Single-residue edits to a minibinder against a YtkA-like domain

A phenylalanine on a loop offers the only aromatic side chain in this binding site on a YtkA-like domain-containing protein from Alphaproteobacteria. The binder is a 94-residue minibinder. All structures and binding effects described here come from computation, not experiment.

Target sequence: MELDLSTTRPSSFKKFIVSVNSSLTPIAINKIHSWEIRVKTPDGRPVNDATITIIGGMPMHQHGMPTAPRVTKNLGQGRYLLEGMKFSMTGWWELIVQIDAGSFQDNVTFNLMLR

Starting binder: MKKVRKKQNKLKKKHKDLNGLLMSEDEGRVEIQLSILKFDATDKDIKKISKKLEKVAKELAKEIKKQGKYSIEVLPVYILGNNNILRIKAQLLN

Predicted structure:
């Protein structure tokens, strides 16, 4: 099965277009860092009122993130600062991004292949 | 689905260890995802968490059934890292 490694994806119910961007390029193992999450409607308008939850781990291993990352700042224009990212192993990671913007709620999963 | 969302919010307040609870819907398709994060969980912890997730899922499924004739599937608890995750999938029938 081929993994979709895209960093911009439509959410599962198509309510949002979601982008993720790591502040650490390339991502180093065991280095705490931040990500920026951008949330737009399908027609391109920023979503500024989202509550965002991150659920992350390795599907092939019983290893999770050693941290509990969370959004710490609303940057405006649909952008959110996610702090506390840290990956303890190389390999395939799954990140489920849950988005609650009041009237609309959806989720999207991102895949990472860390080397 | 407003009443299911209200029930979801009440359950979120009642069960503070839920770190994720989200309902998505579109054209009669509904998906609810519940999760509890527990670092260093023992097998006993996981069994207890699974029972709680299943109990919350039963309450939400009951509320979905009140909204219409739905086919409802409560999936087995899935572990992703330190997260215990349960999904409910529902589809409005004709």

Initially, binder S24, D26, R29 and E31 surround that phenylalanine, target F13. Binder L22 lies against target Q98, D100, Q105 and D106, and binder L80 covers a patch that includes target G57, P59 and I96. Each variant is compared with its parent, the best design so far.

The interface after K16G is plausibly as stable as before, and the parent is retained. Neither lysine nor glycine at this binder loop position makes a lasting contact with the target.

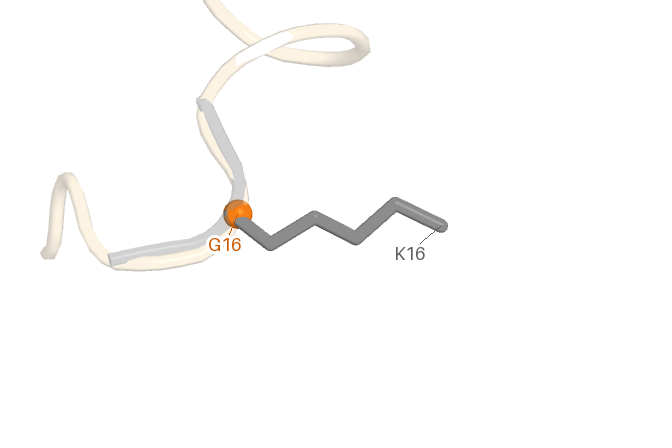
K16G, with the old side chain gray and the new orange; target residues, blue in the close-ups, are too distant to appear here. Here and below, any dashes link polar atoms that lie close in one sampled model; the text follows the consensus of the predictions, so the two can differ.

In silico, Q33W should raise affinity for the target. The glutamine on binder strand 2 only grazes target I55, I96 and Q98, whereas tryptophan packs against I96 and N107. The large ring probably buries nonpolar surface that glutamine leaves open. This variant becomes the parent.

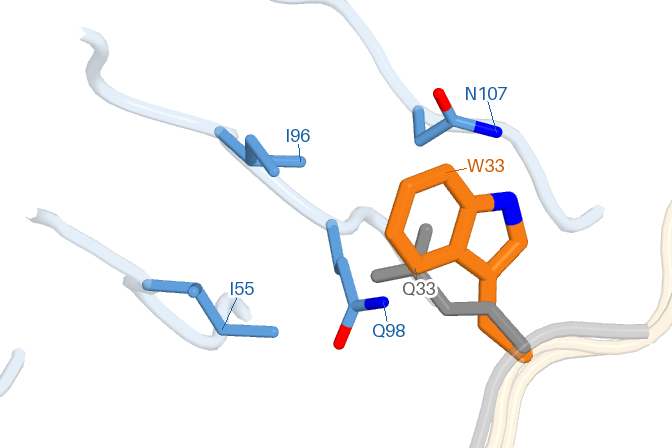
Q33W with target I55, I96, Q98 and N107.

If the binder acquires G81V, the complex is predicted to be far less stable. Both residues in this binder loop only skim target H63 and G64, but with valine, neighbouring binder L80 loses its packing against target G57 and P59. Glycine may permit a close approach or backbone turn that a branched side chain cannot.

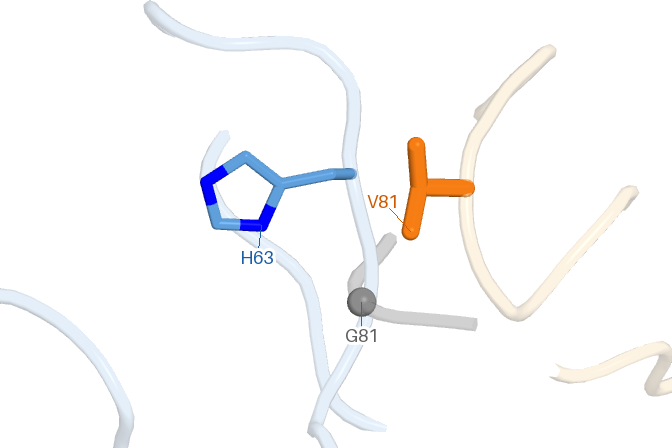
G81V near target H63, with the old binder superimposed on the new pose.

G20Y gives a worse predicted binder. Tyrosine on strand 1 reaches target T53 and Q98, where glycine hardly makes contact, but the backbone hydrogen bonds from binder M23 to target Q105 and from binder E25 to target K15 disappear. The added bulk may unseat the strand.

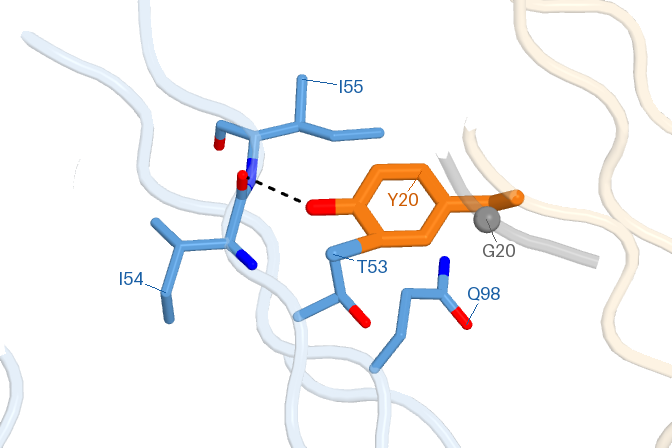
G20Y with target T53, I54, I55 and Q98.

Judged against the parent, the R5K variant's modelled hold is looser. Arginine on helix 1 brushes target S103 and Q105. Lysine forms a hydrogen bond to Q105, while binder M23 loses its backbone bond to that residue, possibly a poor exchange.

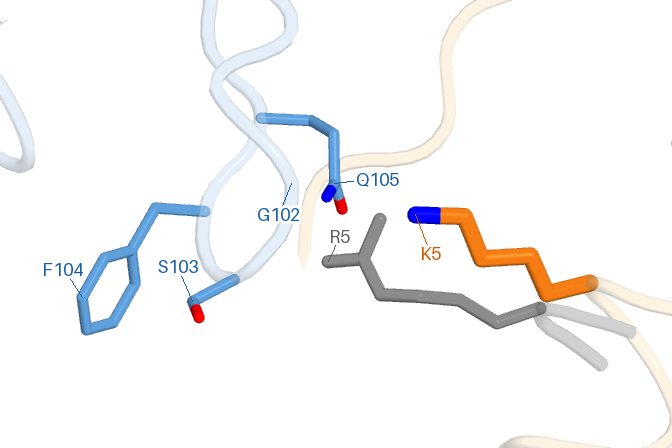
R5K beside target G102 to Q105.

After R5L, the interface is plausibly about as stable as the parent's, and the edit is not kept. Leucine, like arginine, makes only glancing contact with target Q105. Nearby, binder L21 replaces L22 against target Q98 and Q105, so one leucine may compensate for the other.

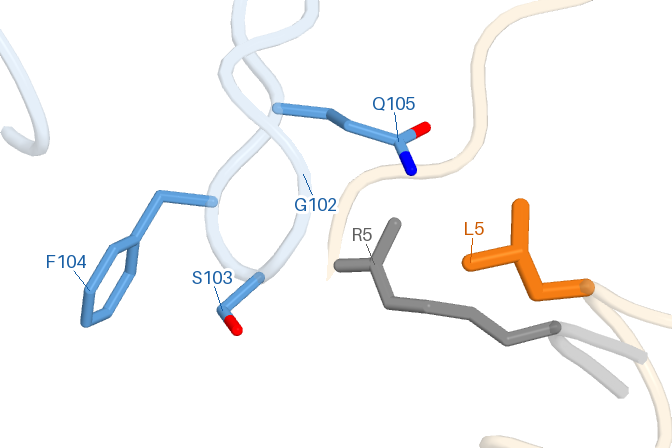
R5L beside target G102 to Q105.

By computation, L80Y should leave affinity about unchanged, so leucine stays. On strand 4, tyrosine keeps the contacts with target G57 and I96, trades P59 for M58 and forms a hydrogen bond to E94. This patch appears to accept either an aliphatic or an aromatic side chain.

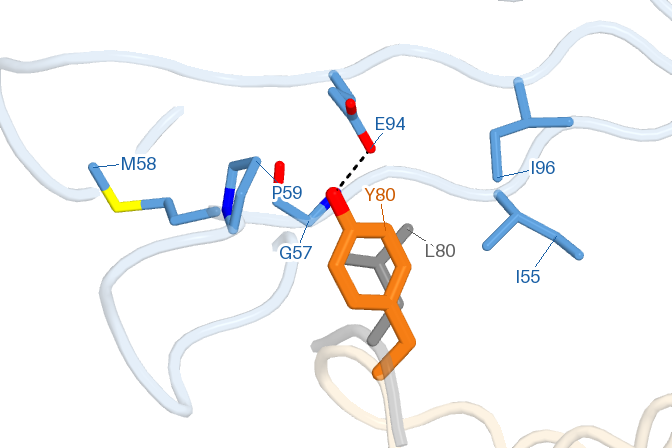
L80Y with target G57, M58, P59, E94 and I96.

With M23R, the complex is expected to be less stable. Methionine on strand 1 bonds to target Q105 through its backbone, whereas arginine scarcely reaches it, and binder L22 also leaves target D100. The side chain evidently may influence how the backbone sits.

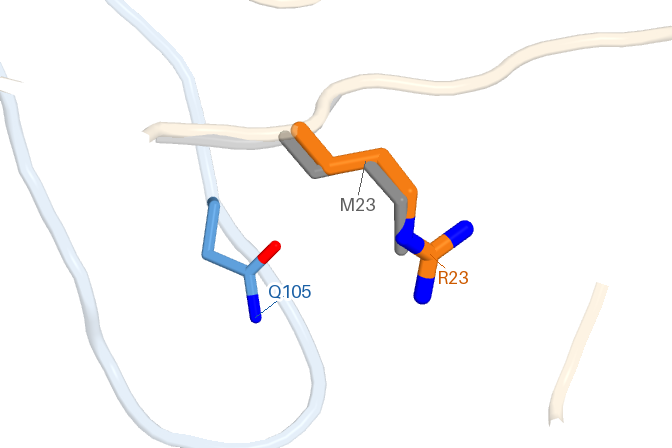
M23R with target Q105.

R29G yields a worse binder in the model. Arginine on strand 2 rests against target F13, a contact that glycine almost entirely gives up, and the salt bridge between binder D26 and target K15 is lost too. The long arginine side chain probably helps cover the ring.

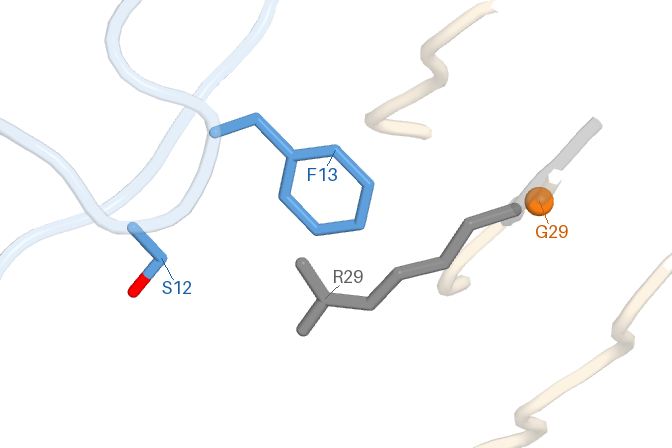
R29G with target S12 and F13.

Relative to the parent, the L37K variant's predicted hold is neither firmer nor looser, and it is set aside. Both side chains at this strand 2 position only brush target A68, which may explain why a charge is tolerated.

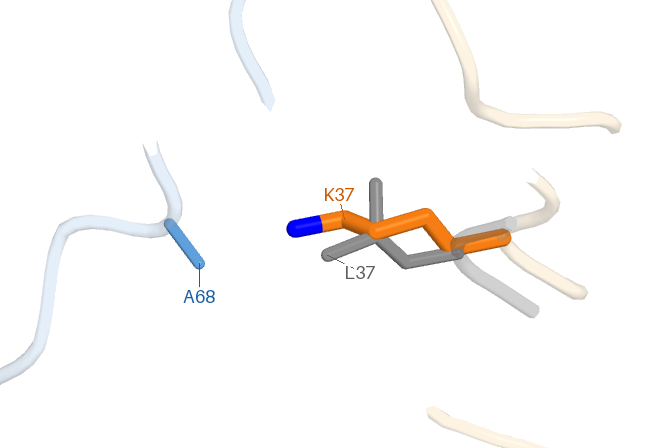
L37K with target A68.

The interface after N83Q is plausibly less stable. Both amides on strand 5 lie against target I55, and the variant adds packing of binder L80 on target G56 and binder I85 on target I55. The contacts do not explain the decline.

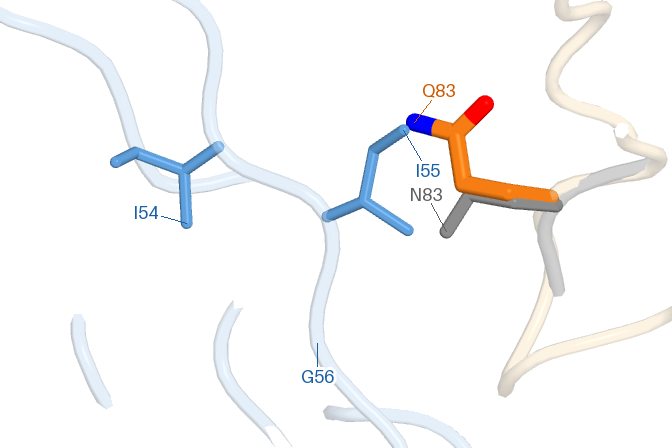
N83Q with target I54, I55 and G56.

In silico, S24D should increase affinity. Serine on strand 1 touches target F13 and bonds to the backbone of Q105; aspartate instead uses its own backbone to bond to target K15. Binder N19 gains a hydrogen bond to target Q98, and binder L21 takes over from L22 at target Q98 and Q105. The strand seems to settle differently, although a similar leucine exchange brings no benefit in R5L. This variant becomes the parent.

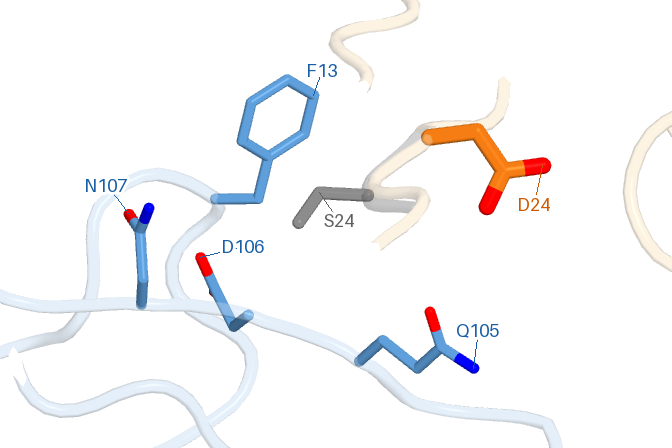
S24D with target F13, Q105, D106 and N107.

If the binder takes the reversion W33Q, the complex is predicted to be less stable. Glutamine forms hydrogen bonds to target Q98 and N107 but gives up tryptophan's packing on I96, and binder D24 loses its bond to target K15. Both directions of this edit suggest that nonpolar coverage is worth more here than polar pairing.

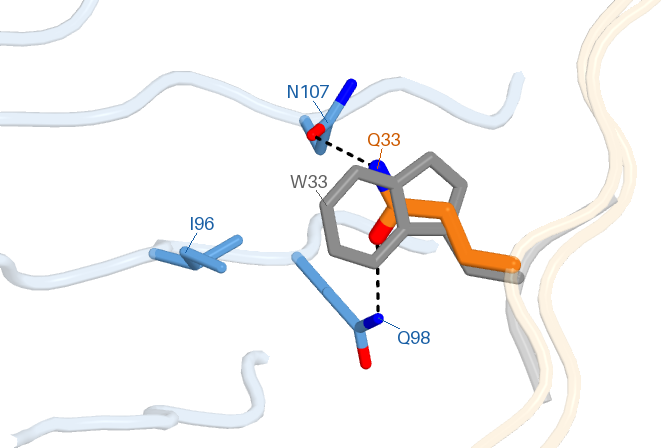
W33Q with target I96, Q98 and N107.

E25D gives a better predicted binder and is carried forward. Glutamate and the shorter aspartate on strand 1 both sit against target F13, and no other contact changes, so the source of the gain is unclear.

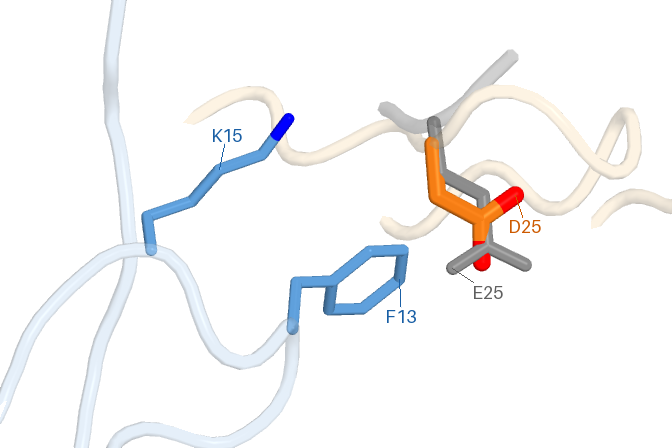
E25D with target F13 and K15.

Against this new parent, the E31D variant's computed hold is about the same, and glutamate remains. Either acid on strand 2 contacts target F13. A new salt bridge between binder D24 and target K15 brings no evident net benefit.

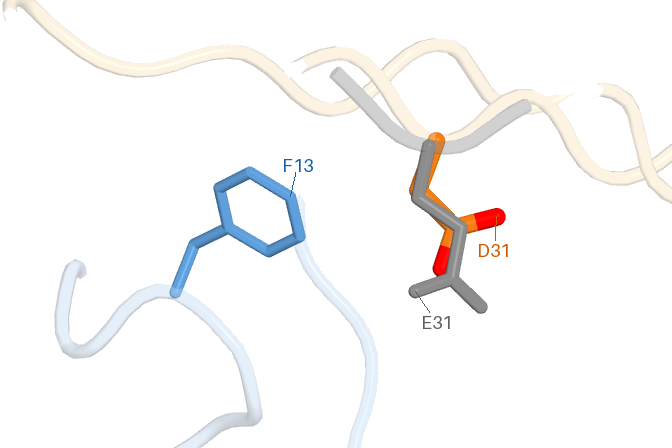
E31D with target F13.

After L21D, the interface is plausibly less stable. Leucine on strand 1 spans target Q98, Q105, D106 and N107, while aspartate bonds to Q98 and packs only against Q105. Reduced coverage, and perhaps repulsion from target D100 and D106, could account for this.

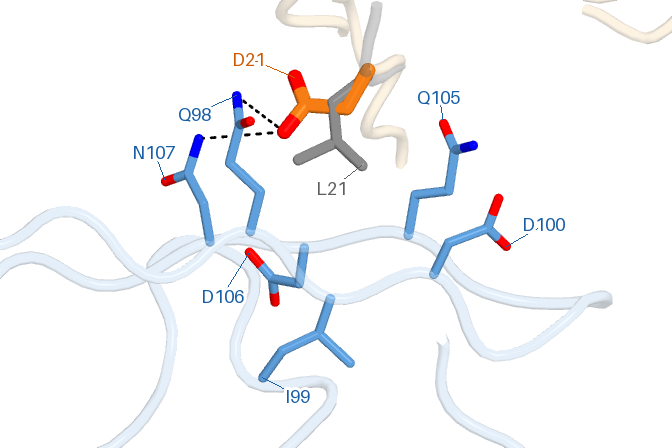
L21D with target Q98, D100, Q105, D106 and N107.

By computation, L21R should lower affinity. Arginine retains leucine's packing on target Q98, forms a salt bridge with D100, and bonds to N107 and the backbones of I99 and D106. Elsewhere, binder N82 loses its bond to the backbone of target M65. Since both charges fare worse, the cost of stripping water from a charged group here may outweigh its new bonds.

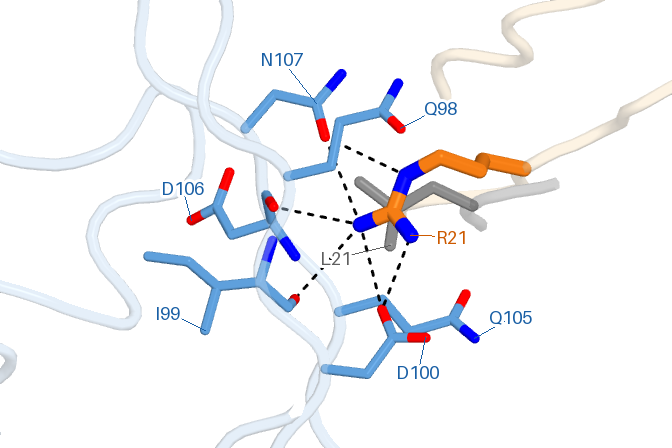
L21R with target Q98, I99, D100, D106 and N107.

The best design carries Q33W, S24D and E25D. It is predicted to bind far better than the starting binder, and its interface is modelled with confidence.

Final binder: MKKVRKKQNKLKKKHKDLNGLLMDDDEGRVEIWLSILKFDATDKDIKKISKKLEKVAKELAKEIKKQGKYSIEVLPVYILGNNNILRIKAQLLN

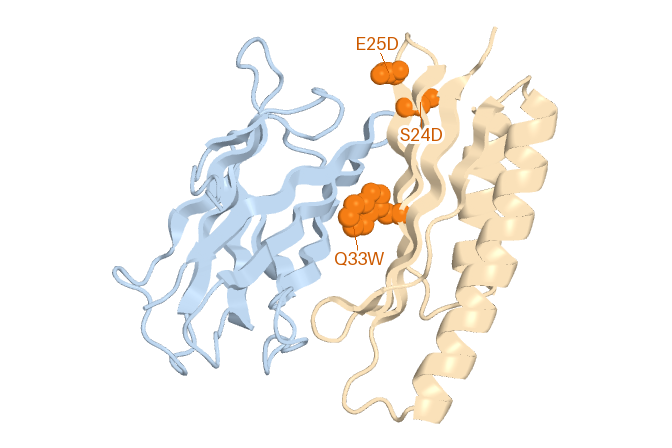
The final complex, with the target pale blue, the binder pale orange and the changed side chains as orange spheres.

The predictions favor nonpolar side chains over the target's strands: tryptophan at binder position 33 on target I96, leucine at binder position 21 across target Q98 and Q105 to N107, and leucine or tyrosine at binder position 80 over target G57 and I96. Around target F13 and K15, they favor binder R29 and aspartates at 24 and 25, with either acid at 31. Binder M23 also packs against target F13, binder N83 and I85 cover target I55, and binder N82 bonds to the backbone of target M65.

In the binder, the predictions disfavor bulk in place of G20 and especially G81, either charge at 21, arginine at 23, lysine at 5, a longer amide at 83 and loss of the side chain at 29. Extra hydrogen bonds or salt bridges do not by themselves improve predicted binding, particularly when they replace nonpolar packing.